The target is a predicted acetyltransferase of the GNAT superfamily from Micromonospora, and the sequence used here may be just one domain of it. The site is a surface of strands and loops, rich in acidic side chains with hydrophobic ones among them.

Target sequence: MSSEEQALVAEELIDSVERGRFELYRDGELVGWLYYTHLKPNRYALRHTEVESSHQHQGVAGAMVRRVFDEIRAREGTITAICPFVVEFLSRTTTYADLIDARHPGYSDRAAAESAQAKTGG

The binder is a 117-residue nanobody that starts as: DVQLVESGGGVVQPGGSLRLSCVASGYTISDFVMGWYRQAPGKEREKVAHIISNDHLFYADSAKGRFTISRDESKNTVYLQMNSLRPEDTAAYYCRAQDFDTGKKYWGQGTLVTVSS

Folding the sequences together gives this model.
Amino acid sequence: MSSEEQALVAEELIDSVERGRFELYRDGELVGWLYYTHLKPNRYALRHTEVESSHQHQGVAGAMVRRVFDEIRAREGTITAICPFVVEFLSRTTTYADLIDARHPGYSDRAAAESAQAKTGG
Amino acid sequence: DVQLVESGGGVVQPGGSLRLSCVASGYTISDFVMGWYRQAPGKEREKVAHIISNDHLFYADSAKGRFTISRDESKNTVYLQMNSLRPEDTAAYYCRAQDFDTGKKYWGQGTLVTVSS
């Protein structure tokens, strides 16, 4: 049993300032994207996460969120957790707790984040 | 309606060169990740190259060093320059556009490349 599709792929996170989102690419293919808004120059409100339909259930959203957090940390920035996926991700670990903005942390409860997303859809 | 029309395929000897073109209509190519795929008879379709922006390109291992993807926004056209062609490069070549906003994928009808002596 050696034909594992766990082969390392070239993975790249691109910050698309014009589209207001981080974009994850695997071997040049767009696989996921995470919309953000700047509350201030280094404060990122992480609003919405999407995974391209043919790459769902392959760990894309988690991989992307980790890379986004690493990038924001490298920029000495903070996050406001709006996106329900980001809220849930943060609830499962303390590794990135230092990135949460002290004054504008966002949601800590996925259900509250989901409810807020439903309101903005109208 | 996104429409993609490939051209530039043909028969060429090993070691030769071809340039494929993909003309897009109904949209602006800068709104899409543009790419080339190929499918040899009896094989699965495979990535060849993608262009995300002029600073972000991807090449499959089989294409590195021999093929160059590029685009001309003024002509709404994507190119694949293929050099040092080998019999293994024989395939139908397809242009693909992936919408940055939705991730939706659109395919051309293909252009045939045959590399044989």
């Amino acid at each position: 049993m050696s034909s594992e599709e766990q082969a390392l792929v070239a993975e790249e996170l691109i910050d698309s300032v014009e589209r207001g989102r981080f974009e994850l690419y695997r071997d040049g293919e767009l696989v996921g994207w995470l919309y953000y808004t700047h509350l201030k120059p280094n404060r990122y409100a992480l609003r919405h996460t999407e995974v391209e339909s043919s790459h769902q259930h392959q760990g894309v959203a988690g991989a992307m969120v980790r890379r986004v957090f690493d990038e924001i940390r490298a920029r000495e920035g903070t996050i406001t957790a709006i996106c329900p996926f980001v809220v849930e991700f943060l609830s499962r670990t303390t590794t990135y707790a230092d990135l949460i903005d002290a004054r504008h942390p966002g949601y800590s409860d996925r259900a509250a984040a989901e409810s807020a997303q439903a309101k903005t859809g109208g | 309606d996104v429409q993609l029309v490939e051209s530039g395929g043909g028969v060429v000897q090993p070691g030769g060169s071809l340039r494929l073109s993909c003309v897009a209509s109904g949209y602006t190519i800068s709104d899409f990740v543009m790419g080339w795929y190929r499918q040899a008879p009896g094989k699965e379709r495979e990535k060849v190259a993608h262009i995300i922006s002029n600073d972000h390109l991807f090449y499959a291992d089989s294409a590195k060093g021999r093929f160059t993807i590029s685009r001309d926004e003024s002509k709404n056209t994507v190119y694949l320059q293929m050099n040092s062609l080998r019999p293994e490069d024989t395939a139908a070549y397809y242009c693909r556009a992936q919408d940055f906003d939705t991730g939706k994928k659109y395919w051309g009808q293909g252009t045939l490349v045959t590399v044989s002596s």

Residues are numbered sequentially along each chain, not by an antibody scheme. Every structure and outcome here is computed by prediction rather than measured. Each design makes swaps in the parent sequence, the best binder so far.

## Design 1: position 96

With lysine in place of Arg96, predicted affinity goes down. In the parent, this CDR3 arginine forms a salt bridge with the target's Glu29. Lysine keeps the charge but is shorter and offers fewer hydrogen bonds. The variant cannot be placed reliably, so the cause is uncertain.

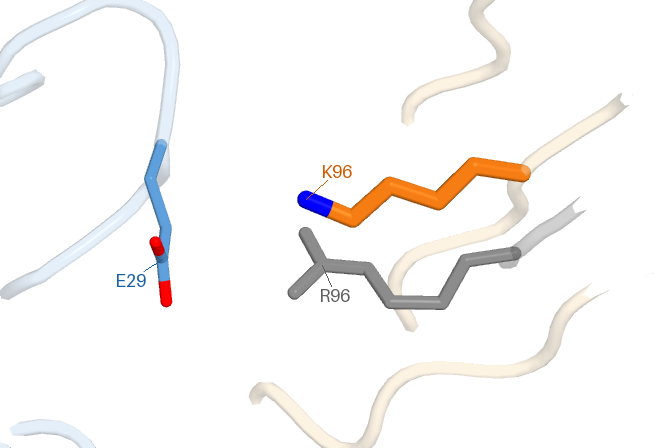
Lysine (orange) in place of Arg96 (gray), with the target's Glu29 (blue). Throughout, dashed lines are the polar contacts of just the one model drawn; the description keeps to bonds found in a majority of the models.

## Design 2: positions 50 and 56

Threonine in place of His50, with methionine in place of His56, likely favors complex formation in the prediction. In CDR2, Thr50 keeps the hydrogen bond to the backbone of the target's Gly28 but stops resting against Glu29. Met56 still covers the target's Ile14 but gives up a hydrogen bond to Glu12, and the binder's Ile52 loses touch with Ile14. These losses do not explain the gain, and neither swap can be credited alone. Both enter the parent sequence.

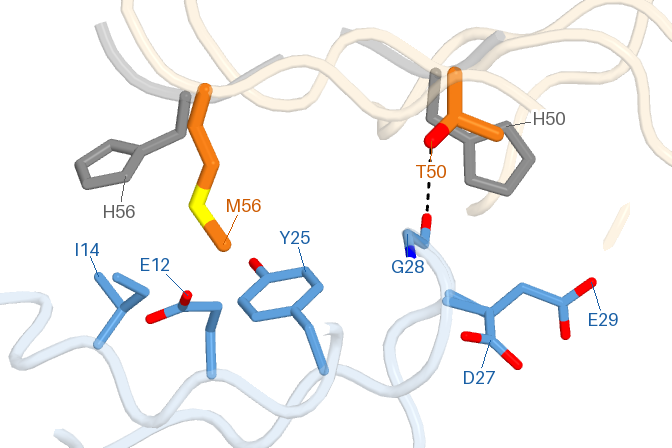
Threonine in place of His50 and methionine in place of His56, near the target's Glu12, Ile14, Gly28 and Glu29.

## Design 3: positions 56 and 100

The variant with leucine in place of Met56 and tryptophan in place of Phe100 is predicted to bind far less tightly than the parent sequence. Met56 lies against the target's Ile14, while Phe100 in CDR3 rests on the target's Arg19 and Tyr25 and hydrogen-bonds through its backbone to Arg21. No dependable pose emerges. The larger ring may fit poorly, but leucine could also be responsible.

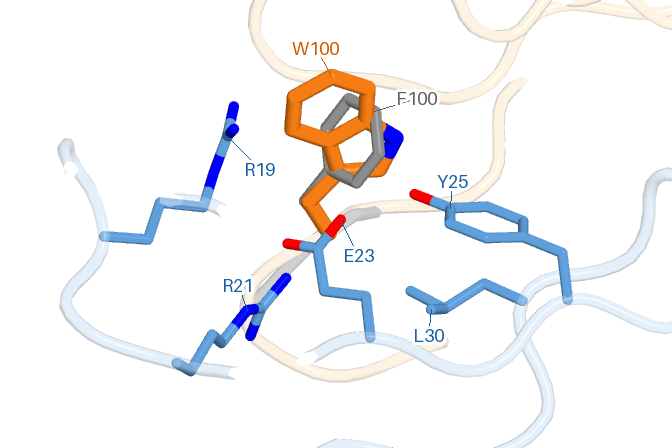
Tryptophan in place of Phe100, near the target's Arg19, Arg21 and Tyr25.

## Design 4: positions 33 and 100

With alanine in place of Val33 and tyrosine in place of Phe100, predicted affinity falls sharply. Val33, in CDR1, only grazes the target's Tyr25 and Gly28. Alanine removes hydrophobic bulk there, while tyrosine adds a polar hydroxyl to the ring that meets Arg19. Either could matter, and the pose is too uncertain to tell.

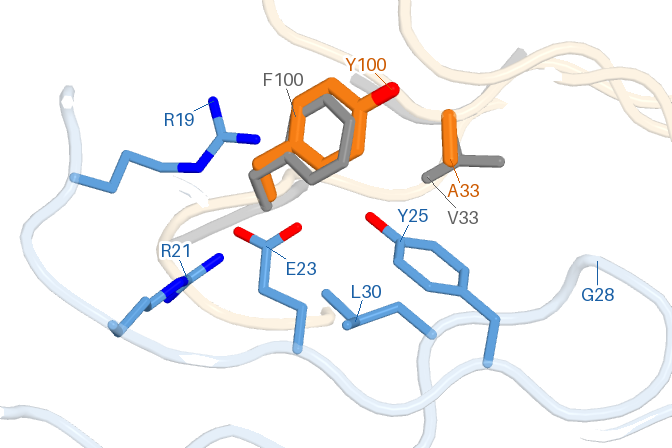
Alanine in place of Val33 and tyrosine in place of Phe100, near the target's Arg19, Tyr25 and Gly28.

## Design 5: position 98

Methionine in place of Gln98 is predicted to strongly disfavor complex formation. This CDR3 glutamine both lies against the target's Leu30 and hydrogen-bonds to its backbone. Methionine touches Leu30 and Glu52 but loses that bond, and the binder's Lys105 loses its salt bridge to Glu29. Hydrophobic contact alone seems insufficient here.

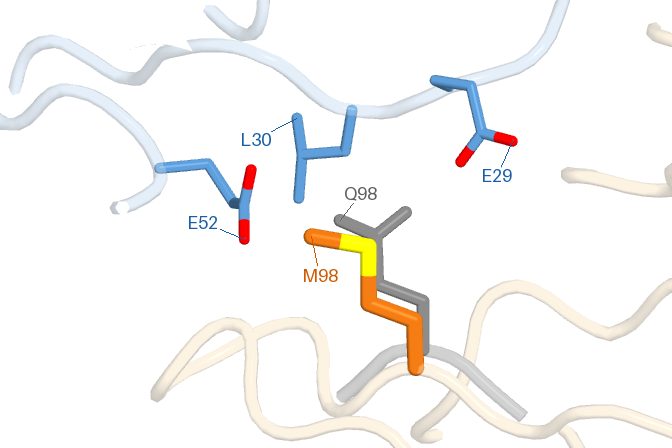
Methionine in place of Gln98, near the target's Glu29, Leu30 and Glu52.

## Design 6: position 99

The variant with tryptophan in place of Asp99 is expected to bind more tightly than the parent sequence. Both side chains barely brush the target's Leu30, so contacts do not explain the gain. Removing a negative charge near an acidic surface may help, as might a change in CDR3 shape. Trp99 is carried forward.

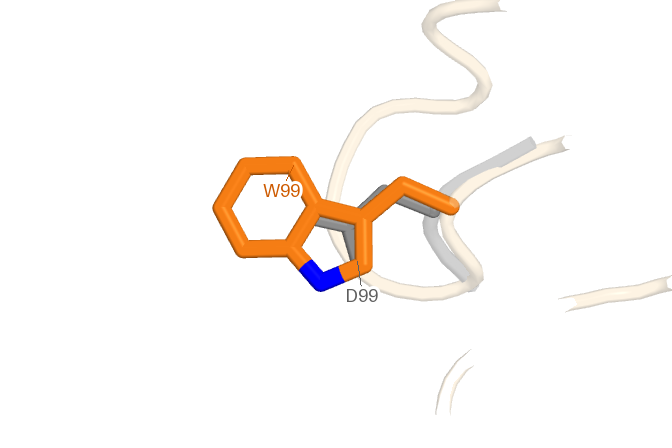
Tryptophan in place of Asp99, with no target residue close enough to be drawn.

## Design 7: positions 56 and 58

With histidine in place of Met56 and valine in place of Phe58, predicted affinity goes up. His56 restores the hydrogen bond to the target's Glu12, and the binder's Ile52 regains Ile14. Val58 keeps the target's Gly28 but leaves Asp27, and the framework's Lys47 trades a backbone hydrogen bond to Asp27 for a salt bridge, perhaps using the freed room. The binder's Lys105 settles against Glu29 and loses its salt bridge to Glu52. The swaps cannot be separated, and both are carried forward.

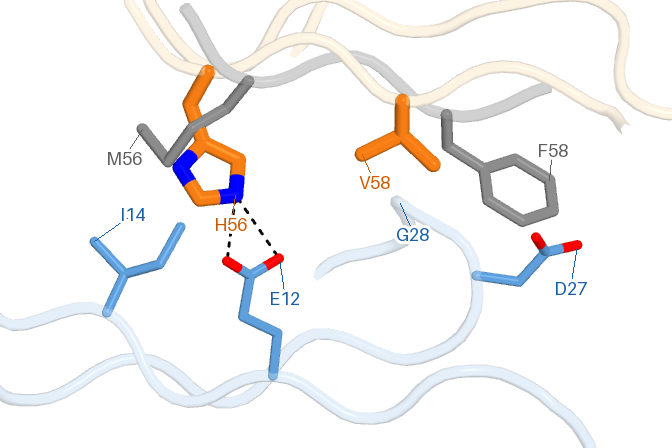
Histidine in place of Met56 and valine in place of Phe58, near the target's Glu12, Ile14, Asp27 and Gly28.

## Design 8: positions 52 and 101

Methionine in place of Ile52, with isoleucine in place of Asp101, likely leaves predicted complex formation about the same. Met52 keeps the hydrophobic contact with the target's Ile14 and Tyr25 and adds Gly28. Position 101 still only skims the target's Trp33. The binder's Ser53 gains hydrogen bonds to Arg19, Glu23 and Tyr25 without net benefit, so the parent stays.

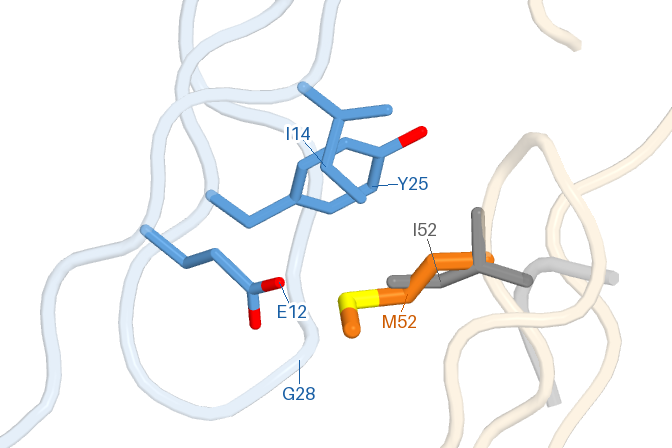
Methionine in place of Ile52, near the target's Ile14, Tyr25 and Gly28.

## Design 9: positions 98 and 103

The variant with aspartate in place of Gln98 and arginine in place of Gly103 is predicted to bind much more weakly than the parent sequence, and has no reliable pose. Aspartate cannot donate a hydrogen bond to the target's Leu30 backbone, and it brings negative charge near Glu29. Arginine adds bulk where glycine just grazes the target's Trp33 and Glu52. Either could be at fault.

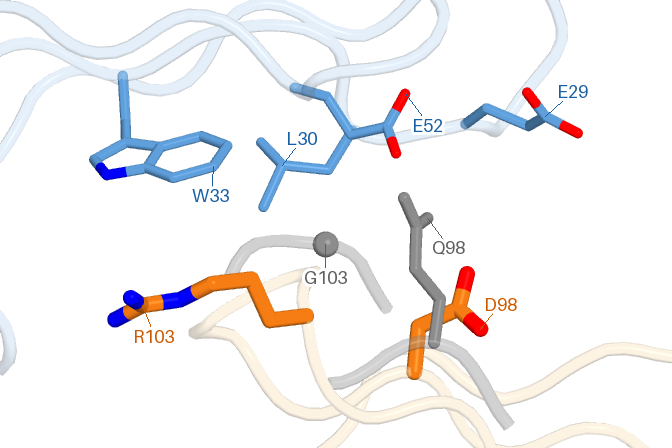
Aspartate in place of Gln98 and arginine in place of Gly103, near the target's Glu29, Leu30, Trp33 and Glu52.

## Design 10: position 103

With leucine in place of Gly103, predicted affinity drops steeply. Leucine presses against the target's Leu30, Trp33 and Glu52, far more contact than glycine makes, and the binder's Phe100 also reaches Leu30. Added contact therefore does not guarantee improvement. CDR3 may need glycine's small size or backbone freedom here.

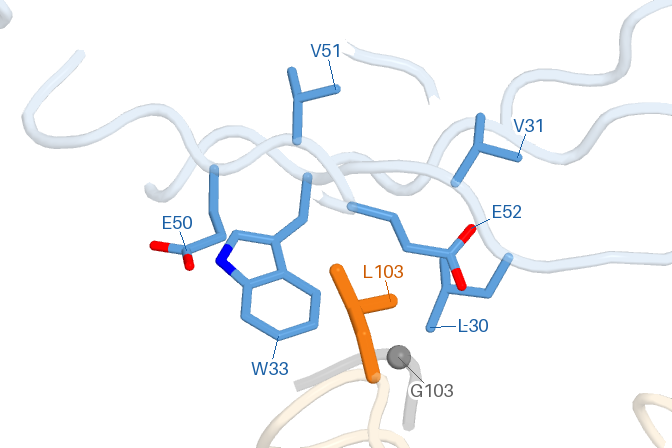
Leucine in place of Gly103, near the target's Leu30, Trp33 and Glu52.

## Design 11: position 96

Lysine in place of Arg96, now in the current parent, is predicted to leave complex formation about unchanged. The salt bridge to the target's Glu29 fades to a light touch, and the binder's Thr50 loses its bond to Gly28. The binder's Lys105 may compensate, gaining a salt bridge to Glu52 and a hydrogen bond to Ser54. Set beside design 1, this shows that a swap's cost can depend on the surrounding sequence. Arg96 stays.

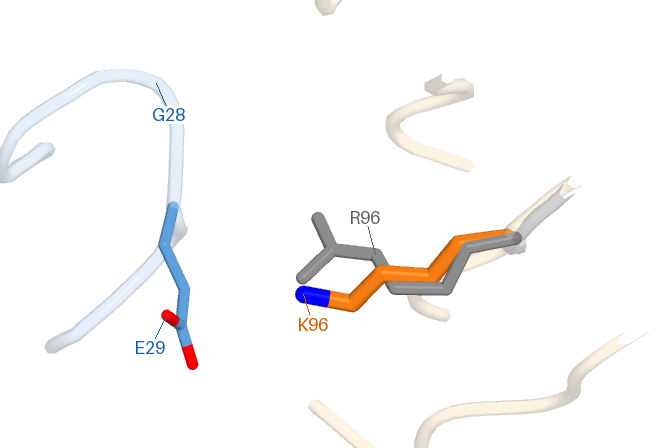
Lysine in place of Arg96, near the target's Gly28 and Glu29.

## Design 12: positions 52 and 102

The variant with aspartate in place of Ile52 and isoleucine in place of Thr102 is expected to bind far less tightly than the parent sequence. Its pose is unresolved. Aspartate puts a charge where isoleucine covers the target's Ile14 and Tyr25, plausibly a poor match. Thr102, in CDR3, only brushes the target's Trp33 and Glu52, but its swap may contribute too.

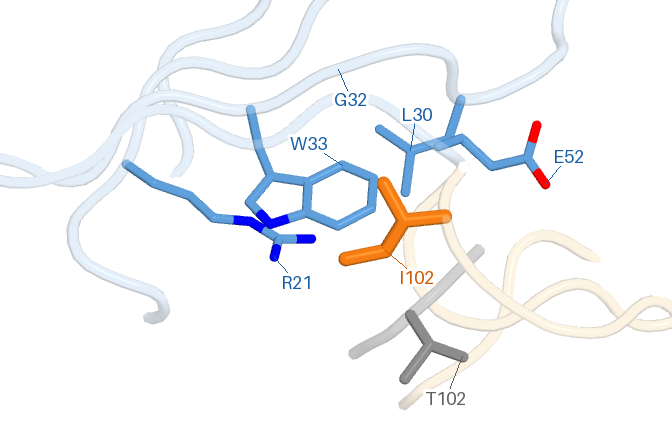
Isoleucine in place of Thr102, with the variant laid onto the earlier design's pose, near the target's Trp33 and Glu52.

## Design 13: position 98

With asparagine in place of Gln98, predicted affinity falls a long way. The shorter amide keeps the backbone hydrogen bond to the target's Leu30 but no longer lies against that residue. The binder's Lys105 stops resting on Glu29, although its Tyr37 gains a hydrogen bond there. Together with design 5, this suggests that the position needs both glutamine's amide and its length.

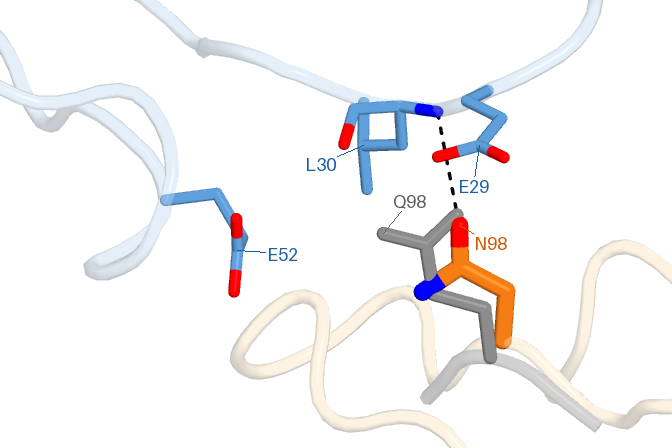
Asparagine in place of Gln98, near the target's Glu29, Leu30 and Glu52.

## Design 14: positions 58 and 100

Leucine in place of Val58, with tyrosine in place of Phe100, likely disfavors complex formation, by a large predicted margin. Tyr100 keeps phenylalanine's contacts with the target's Arg19 and Arg21, but the pose shifts. Position 58 moves from the target's Gly28 to Leu8, and the binder's Thr50 loses its hydrogen bond to Gly28. Either swap could cause the shift.

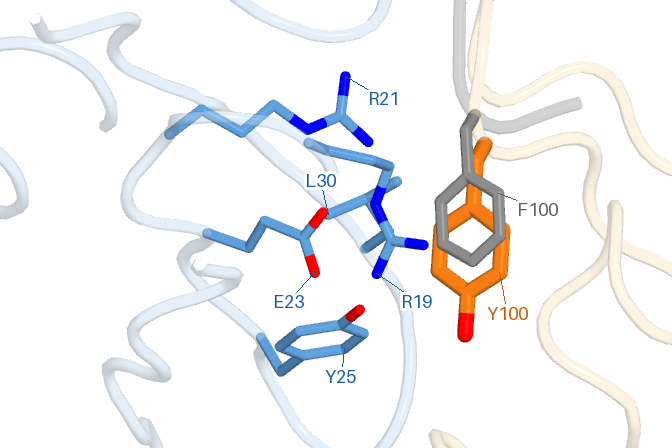
Tyrosine in place of Phe100, near the target's Arg19, Arg21 and Tyr25.

## Design 15: position 102

The variant with isoleucine in place of Thr102 is predicted to bind less tightly than the parent sequence. Both residues only graze the target's Trp33 and Glu52, and the binder's Val58 gains contact with Asp27, so contacts do not explain the loss. It is milder than in design 12, suggesting that Asp52 does additional harm there.

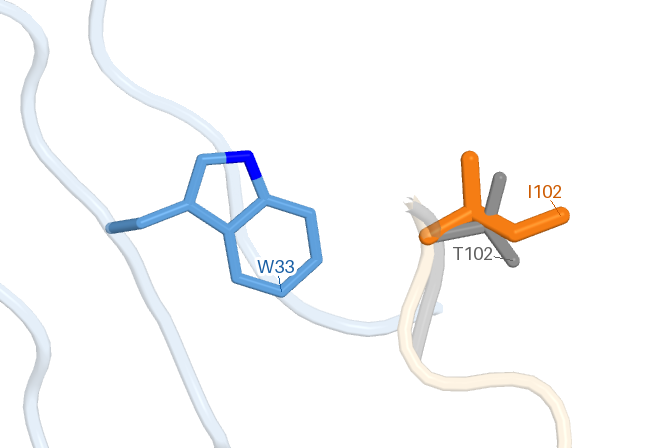
Isoleucine in place of Thr102, near the target's Trp33.

## Design 16: positions 52 and 57

With proline in place of Ile52 and methionine in place of Leu57, predicted affinity goes down. Proline keeps the target's Tyr25 but loses Ile14, and it may constrain the CDR2 backbone. Position 57 makes no lasting target contact with either side chain. That makes proline the likelier cause, though it is not tested alone.

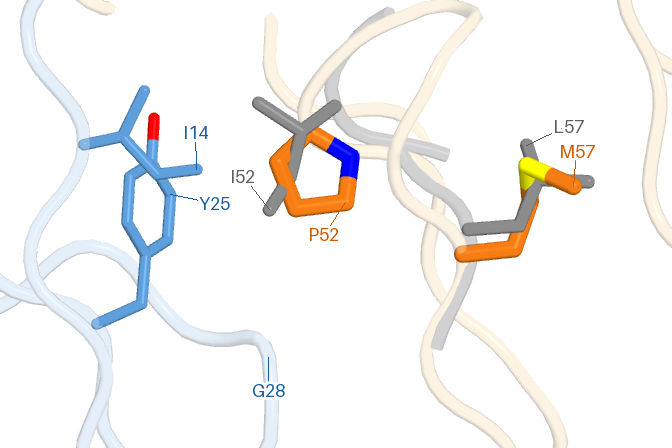
Proline in place of Ile52 and methionine in place of Leu57, near the target's Ile14, Tyr25 and Gly28.

## Design 17: positions 58 and 101

Alanine in place of Val58, with glutamine in place of Asp101, is predicted to disfavor complex formation. Ala58 meets the target's Leu8 instead of Gly28, while Gln101 only skims the target's Arg21, Trp33 and Tyr35. The binder's Lys47 gains a salt bridge to Glu29 as its Lys105 stops resting there. Leaving Gly28 echoes design 14, but neither design isolates that change.

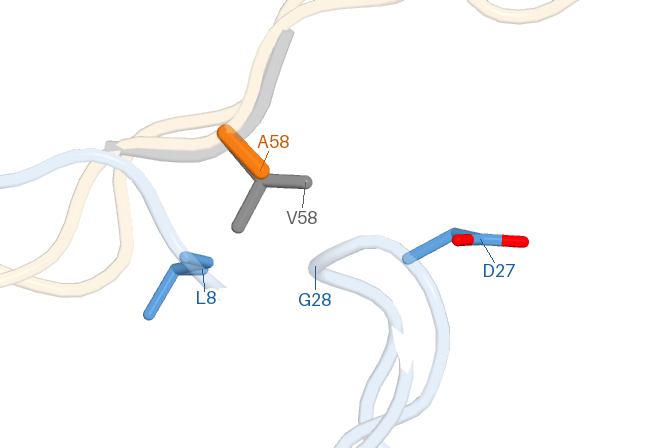
Alanine in place of Val58, with the old binder laid onto the new pose, near the target's Leu8, Asp27 and Gly28.

## The resulting binder

Design 7 is the best overall. It differs from the start by Thr50, Val58 and Trp99, has a confidently modelled interface, and is predicted to bind far better.

Final sequence: DVQLVESGGGVVQPGGSLRLSCVASGYTISDFVMGWYRQAPGKEREKVATIISNDHLVYADSAKGRFTISRDESKNTVYLQMNSLRPEDTAAYYCRAQWFDTGKKYWGQGTLVTVSS

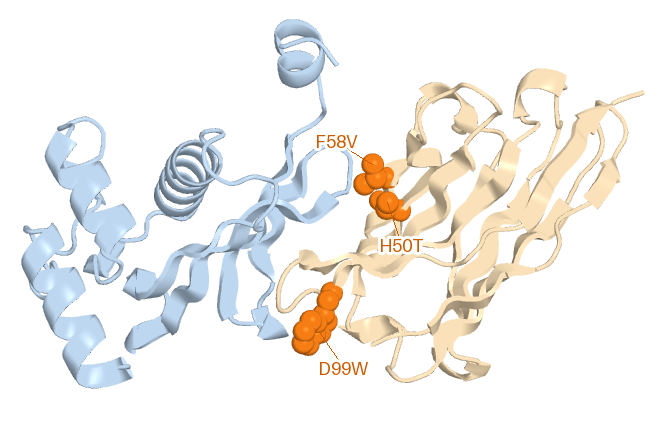
The final complex, with the target pale blue, the binder pale orange and the side chains that differ from the start as orange spheres.

## What this target wants

The predictions favor a binder that grips the target from Asp27 to Leu30. The binder's Lys47 pairs with Asp27, and its Arg96 and Lys105 with Glu29, so positive charge suits these positions. Thr50 hydrogen-bonds to the Gly28 backbone, with compact Val58 alongside. Gln98 has the clearest requirement: an amide long enough both to bond to Leu30 and to lie against it.

On the neighboring surface, the predictions favor a hydrophobic side chain at binder position 52, isoleucine or perhaps methionine, over the target's Ile14 and Tyr25. His56 reaches the target's Glu12, and Phe100 meets Arg19 and Arg21. Tryptophan is preferred to aspartate at binder position 99 despite little direct contact.

In the binder, the predictions argue against replacing Gln98, adding bulk at Gly103 or putting isoleucine at 102. Aspartate or proline at 52, leucine or alanine at 58, and larger rings at 100 also look unfavorable, though each appears only alongside another swap.